Nanobody design against a Rhodobacterales ANTAR domain-containing protein

The starting design was a 120-residue nanobody set against a largely helical ANTAR domain-containing protein from Rhodobacterales.

Target: MAKEEELIRLERELVDTRNAAVAMILGMAEGIVSSPAGREELASGFEAAAKDADQVTKRLATLVSLALRNGGRC

Starting nanobody: EVQLVESGGGLVQPGGSLRLSCAASGFTISRVAMAWFRQAPGKEREFVAESIRDGDTRYGASVVGRFTMSRDDSKNTVYLQMNSLRAEDTAVYYCAALLSRGKFGATLYWGQGTLVTVSS

Backbone model:
């Protein structure tokens, strides 16, 4: 019971931490690129760099890439 | 404008099933990470499920094996199929989308929520 509640809390903290990291990476990316074409190029770069990585890295790279591609479209 | 509208909540008996819907407008869900969260009275908001892209779905430990998240791009809608419901699943369920907002990265956009009550 107490262990289950702790697991749920840790899961939320992991998701929150991961999303915060995505936001920070995007903040840095906005200092580097200023155009939709630049965002697409950077998004493709993240996916290519993570191609042979573990699942955690691939998921992070995917989240960053999706957010970069949606930045000029929302 | 971005909007997420949840529906399908209600009263259900333990062991029963419900399917929640989240209709999105102002953006196309096909290339957007979508998620479900829930919040029971007096508790912190809990991660339930996320779909980063079609076929890449992850669940919280308390619901894995019982809940299934899916997408219908033609209706711009995501779903949460909830089976084998328990009293502990009673909560307001929120749909969320991870969208870029201006110069400062990404944030979650939230729906208003739909109440699920699991009770005899």
């Amino acid at each position: 019971m107490a262990k289950e509640e702790e697991l749920i809390r840790l899961e939320r903290e992991l998701v929150d931490t991961r999303n915060a990291a995505v936001a920070m990476i995007l903040g840095m990316a906005e200092g580097i690129v200023s155009s939709p074409a630049g965002r697409e190029e950077l998004a493709s770069g993240f996916e290519a760099a993570a191609k042979d990585a573990d699942q955690v890295t691939k998921r992070l790279a995917t989240l960053v890439s999706l957010a970069l591609r949606n930045g000029g479209r929302c | 404008e971005v909007q997420l509208v949840e529906s399908g909540g209600g009263l259900v008996q333990p062991g029963g099933s419900l399917r929640l819907s989240c209709a999105a407008s102002g953006f196309t869900i096909s290339r957007v990470a979508m998620a479900w969260f829930r919040q029971a009275p007096g508790k912190e908001r809990e991660f339930v499920a996320e779909s980063i892209r079609d076929g890449d779905t992850r669940y919280g430990a308390s619901v894995v094996g019982r809940f299934t998240m899916s997408r219908d791009d033609s209706k711009n809608t995501v779903y949460l199929q909830m089976n084998s419901l328990r009293a502990e699943d009673t909560a307001v369920y929120y749909c969320a989308a991870l969208l870029s907002r201006g110069k400062f990265g990404a944030t979650l956009y939230w729906g208003q929520g739909t109440l699920v009550t699991v009770s005899s």

Residues are numbered sequentially along each chain, not by an antibody scheme. All structures were computed, as was every verdict on binding; nothing was measured.

The nanobody sat mainly on its CDR2 and framework. Its Glu44, Glu50, Arg53 and Asp56 formed salt bridges with target Arg12, Arg18, Glu47 and Arg59, respectively, while its Ile52 and Phe47 lay against the target's helices. Each trial changed the parent, meaning the best design so far.

Trial 1. Arg31Asp altered a CDR1 residue whose backbone hydrogen-bonded to target Asn70, and Lys103Arg a CDR3 residue that grazed target Gly27 and Glu30. Following these changes, the target was predicted to be bound less well than by the parent. No reliable pose emerged. The charge reversal was the more drastic change, but neither could be singled out.

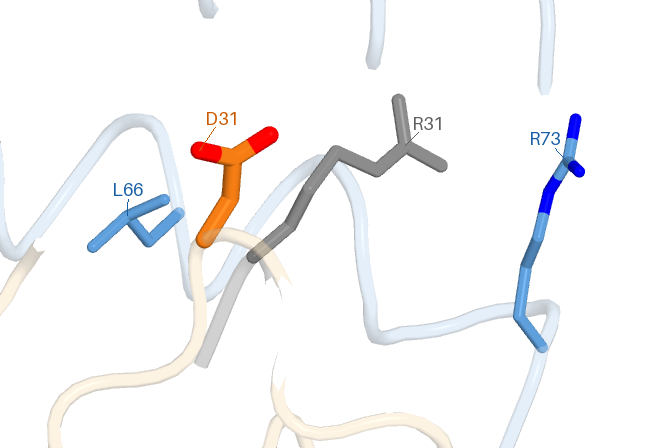
Arg31Asp on the parent's pose near target Leu66 and Arg73, with the old side chain gray, the new one orange and target residues blue. Only one of the repeated predictions is pictured each time, with dashes for its possible hydrogen bonds; the text goes by what most predictions agree on, which may be fewer bonds.

Trial 2. Leu99Asn and Phe104Tyr made CDR3 more polar. Leu99 had no lasting target contact, and Phe104 brushed target Ala23 and Glu30. All told, the variant was predicted to bind more weakly. Its placement was uncertain, and such sparse contacts offered no explanation.

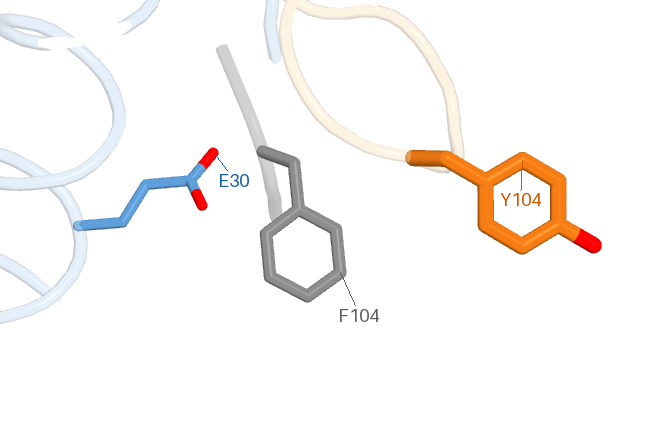
Phe104Tyr on the parent's pose, with target Glu30.

Trial 3. Gly55Ser added a side chain at a CDR2 position without stable target contact. On this binder, the prediction was looser binding. The complex could not be modelled with confidence. Glycine allows backbone angles that serine disfavors, so the loop's shape may have suffered.

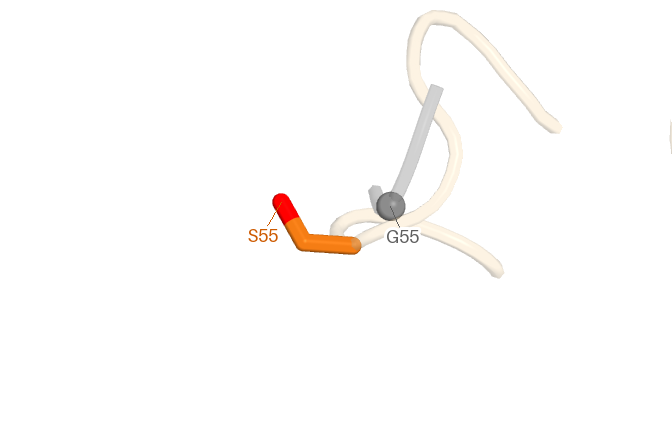
Gly55Ser on the parent's pose, with no target residue near enough to draw.

Trial 4. Arg53Lys in CDR2 came with Leu98Asn in CDR3. Arg53 paired with target Glu47 and rested on Thr62, while Leu98 skimmed target Asn19 and Leu63. With both changes, the target was expected to be bound less well. No dependable pose resulted. Lysine keeps the charge but lacks arginine's broad hydrogen-bonding group, and asparagine gives up hydrophobic surface; either could have mattered.

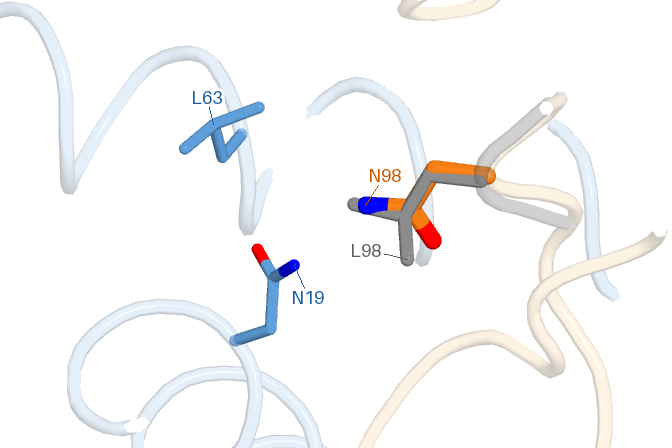
Leu98Asn on the parent's pose, with target Asn19 and Leu63.

Trial 5. Phe27Tyr changed a CDR1 residue with no regular target contact, and Ile52Pro the CDR2 residue nestled against target Arg59, Thr62 and Leu63. Overall, the variant was computed to bind more weakly. Its position was unresolved. Proline may have distorted the backbone and reduced packing, though it was not tried alone.

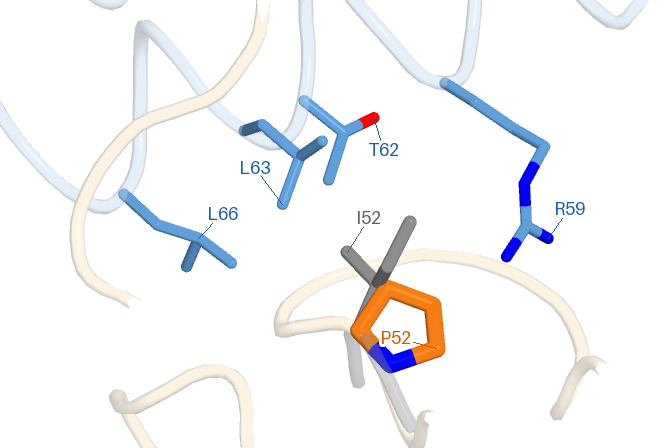
Ile52Pro on the parent's pose, with target Arg59, Thr62, Leu63 and Leu66.

Trial 6. Arg31Asp and Arg53Leu replaced the arginines that met target Asn70 and target Glu47 and Thr62, respectively. For this pair, the prediction was a looser hold. No trustworthy pose was found. Leucine cannot form the salt bridge to Glu47, a plausible cost alongside the charge reversal in CDR1.

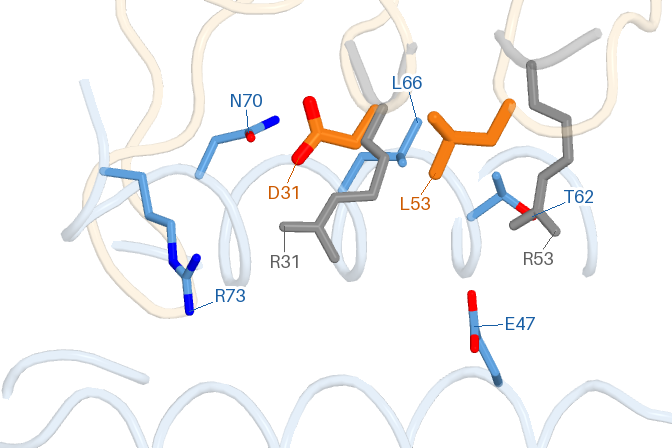
Arg53Leu and Arg31Asp on the parent's pose, with target Glu47, Thr62, Leu66, Asn70 and Arg73.

Trial 7. Ser100Arg and Leu108Trp enlarged two CDR3 residues. Ser100 lay against target Gly71, and Leu108 just reached target Asn19. Following these changes, the target was predicted to be bound better, and the variant became the parent. The pose shifted: Arg100 packed against target Leu26 and hydrogen-bonded to the backbone of Gly72, while Trp108 covered target Val15. Binder Arg31 lost its backbone bond to target Asn70 but gained Leu66, and binder Phe104 settled on target Gly27. The larger side chains probably reached surface their predecessors could not, though their contributions were not separated.

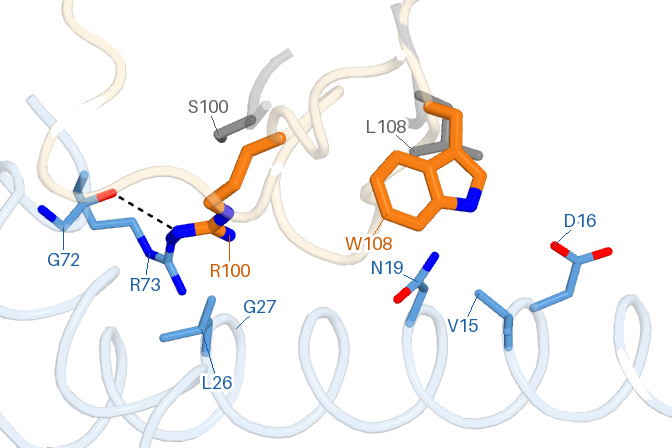
Ser100Arg and Leu108Trp, with the old binder laid onto the new pose, near target Val15, Asn19, Leu26, Gly72 and Arg73.

Trial 8. Leu98Asn was tried alone, at a CDR3 position that now packed against target Asn19. All told, this variant was predicted to bind far more weakly. It had no convincing pose. Even beside a polar target residue, leucine's nonpolar bulk seemed to matter, perhaps also as support for the loop.

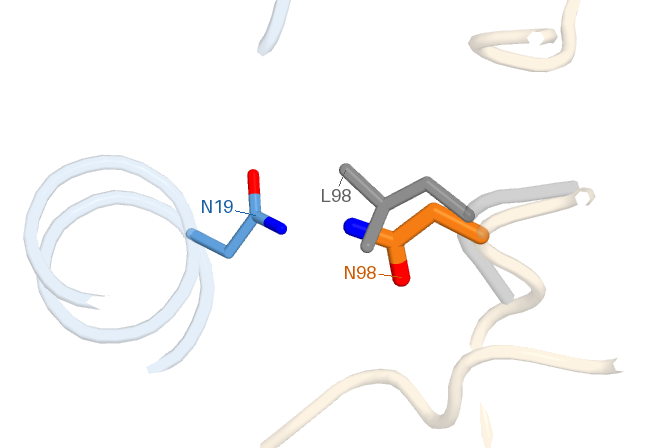
Leu98Asn on the parent's pose, with target Asn19.

Trial 9. Asp56Pro replaced the CDR2 acid paired with target Arg59. Here the prediction was looser binding. Pro56 touched target Gln55 and made a backbone hydrogen bond to Arg59, which now paired with binder Glu50, while binder Arg53 stopped packing on target Thr62. The new contacts apparently did not repay those lost.

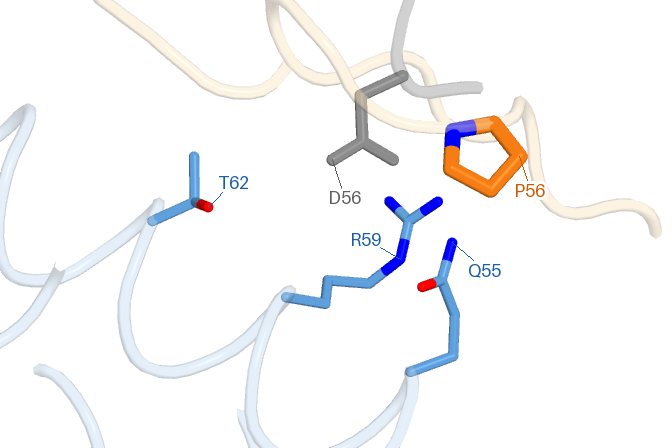
Asp56Pro, with target Gln55, Arg59 and Thr62.

Trial 10. Leu98Glu put a charge on the CDR3 residue lying against target Asn19. After this change, the target was expected to be bound far less well. The model gave no secure placement. As with asparagine, a polar group seemed a poor substitute for hydrophobic packing.

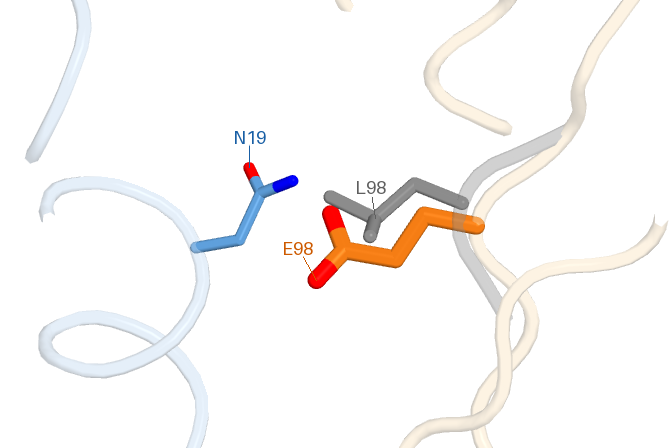
Leu98Glu on the parent's pose, with target Asn19.

Trial 11. Asp56Ser exchanged the CDR2 partner of target Arg59 for a small, neutral residue. Overall, the variant was computed to bind much more weakly. Its pose was unreliable. Both replacements at this position removed the negative charge, suggesting that the salt bridge mattered; proline's extra contacts may have softened its loss.

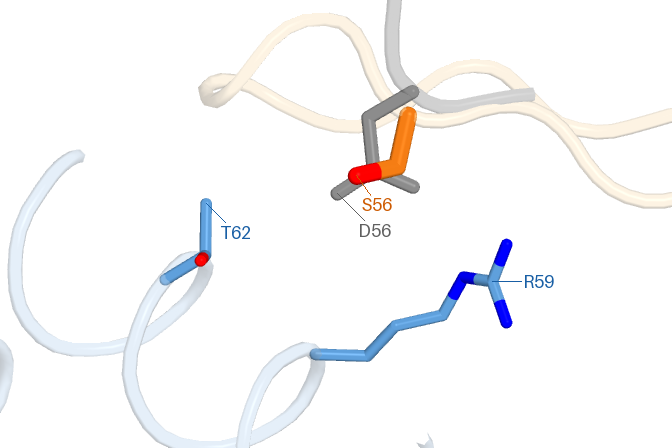
Asp56Ser on the parent's pose, with target Arg59 and Thr62.

Trial 12. Arg31Ala and Arg100Lys replaced two arginines. Arg31 lay along target Leu66, Arg69 and Asn70 and bonded to the Arg69 backbone; Arg100 met target Leu26 and the Gly72 backbone. For this pair, looser binding was predicted. Ala31 retained only Asn70, and Lys100 traded those contacts for a salt bridge with target Glu30. That bridge apparently could not offset the lost packing and hydrogen bonds.

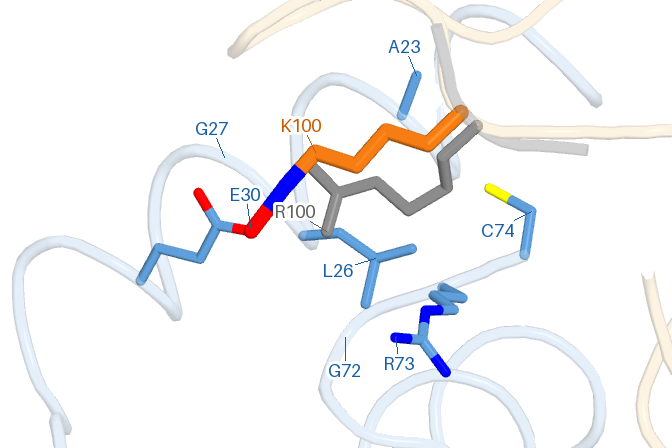
Arg100Lys, with target Leu26, Glu30, Gly72 and Arg73.

Trial 13. Arg31Lys and Ile52Met preserved charge and hydrophobicity, respectively. Arg31 contacted target Leu66, Arg69 and Asn70, and Ile52 target Arg59, Thr62 and Leu63. Following these changes, the target was predicted to be bound far less well. No clear pose was obtained. Side-chain shape probably mattered at one or both sites.

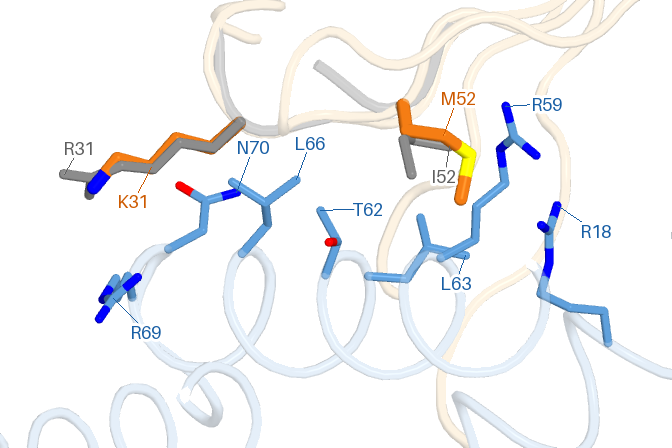
Ile52Met and Arg31Lys on the parent's pose, with target Arg59, Thr62, Leu63, Leu66, Arg69 and Asn70.

Trial 14. Lys103Arg was tried alone, at a CDR3 position resting on target Gly27. All told, the variant was predicted to bind more strongly, and it became the parent. Arg103 hydrogen-bonded to the Gly27 backbone through both its main chain and side chain, and formed a salt bridge with target Glu30. Binder Phe104 also reached target Met28. Glycine leaves a helix backbone accessible, which likely suited arginine's several hydrogen-bond donors. In trial 1, Arg31Asp or the different parent may have masked this benefit.

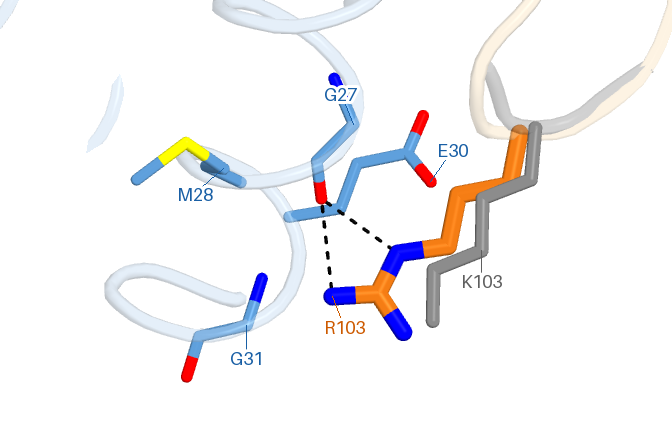
Lys103Arg, with target Gly27, Met28, Glu30 and Gly31.

Trial 15. Glu50Gly removed the CDR2 side chain paired with target Arg18. On this binder, the prediction was much looser binding. The complex was not confidently placed. Losing the acid probably cost the salt bridge and left target Arg18 facing nearby binder Arg58 with less to offset their repulsion.

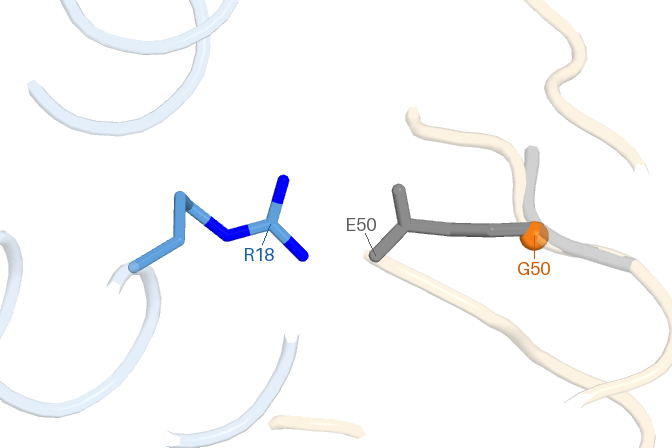
Glu50Gly on the parent's pose, with target Arg18.

Trial 16. Arg31Glu reversed the charge beside target Leu66, Arg69 and Asn70, and Phe104Leu shrank the CDR3 residue on target Gly27 and Met28. With both changes, the target was expected to be bound far less well. Glu31 kept Leu66 and made a backbone bond to Asn70, but formed no salt bridge with Arg69. Leu104 touched only Gly27, and binder Arg103 lost its packing and a hydrogen bond there. Thinner contact at both sites was a plausible cause.

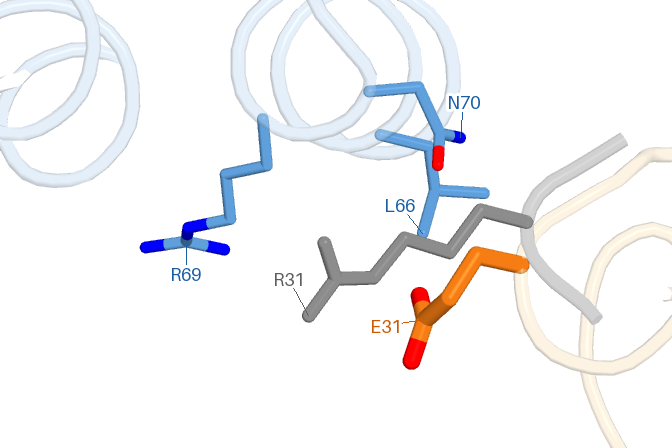
Arg31Glu, with target Leu66, Arg69 and Asn70.

Trial 17. Gly105Ser and Ala106Leu enlarged adjacent CDR3 residues. Both grazed target Ala23, and Ala106 also brushed Asn19 and Cys74. Overall, the variant was computed to bind more strongly, and it became the parent. Leu106 packed against target Val22 and Ala23, while Ser105 still made only marginal contact and binder Arg103 lost its salt bridge to target Glu30. Covering that nonpolar patch was the likeliest benefit, although neither change was isolated.

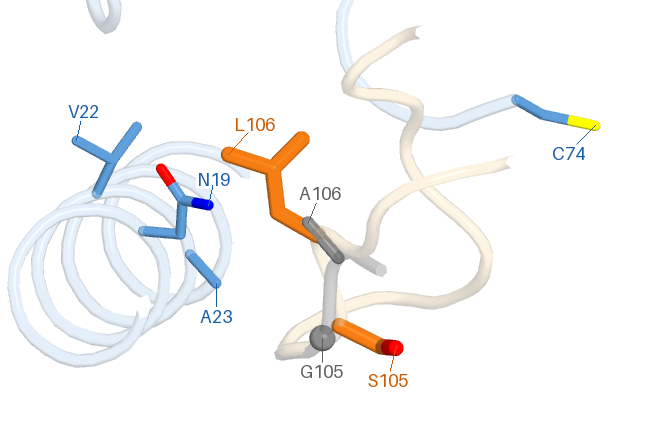
Ala106Leu and Gly105Ser, with target Asn19, Val22, Ala23 and Cys74.

The best design came from trial 17 and carried Ser100Arg, Lys103Arg, Gly105Ser, Ala106Leu and Leu108Trp, all in CDR3. It had a confidently modelled interface and was predicted to bind far better than the start.

Final nanobody: EVQLVESGGGLVQPGGSLRLSCAASGFTISRVAMAWFRQAPGKEREFVAESIRDGDTRYGASVVGRFTMSRDDSKNTVYLQMNSLRAEDTAVYYCAALLRRGRFSLTWYWGQGTLVTVSS

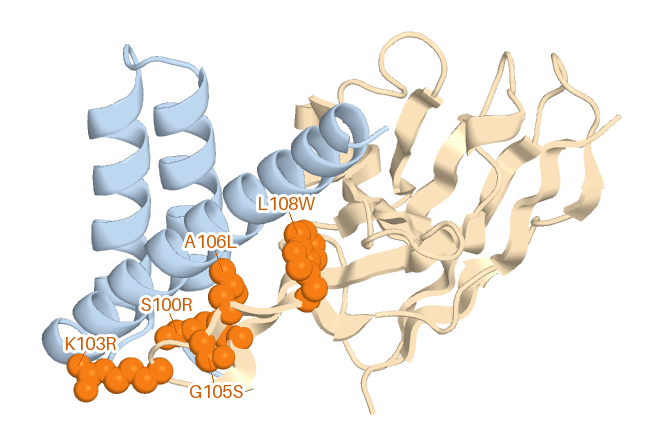
The final complex, with the target pale blue, the binder pale orange and side chains differing from the start as orange spheres.

The predictions favored binder acids at positions 50 and 56, facing target Arg18 and Arg59, and leucine at 98 against target Asn19. In CDR3 they favored arginine at 103 for the target's Gly27 backbone and, from paired changes, arginine at 100 for target Leu26, Glu30 and Gly72, leucine at 106 for Val22 and Ala23, and tryptophan at 108 for Val15. Binder Arg31, Ile52, Arg53 and Phe104 also carried the interface and seemed best kept, although none was changed alone. The predictions argued against removing either acid, making position 98 polar, replacing Gly55 with serine, or assuming that lysine could stand in for arginine.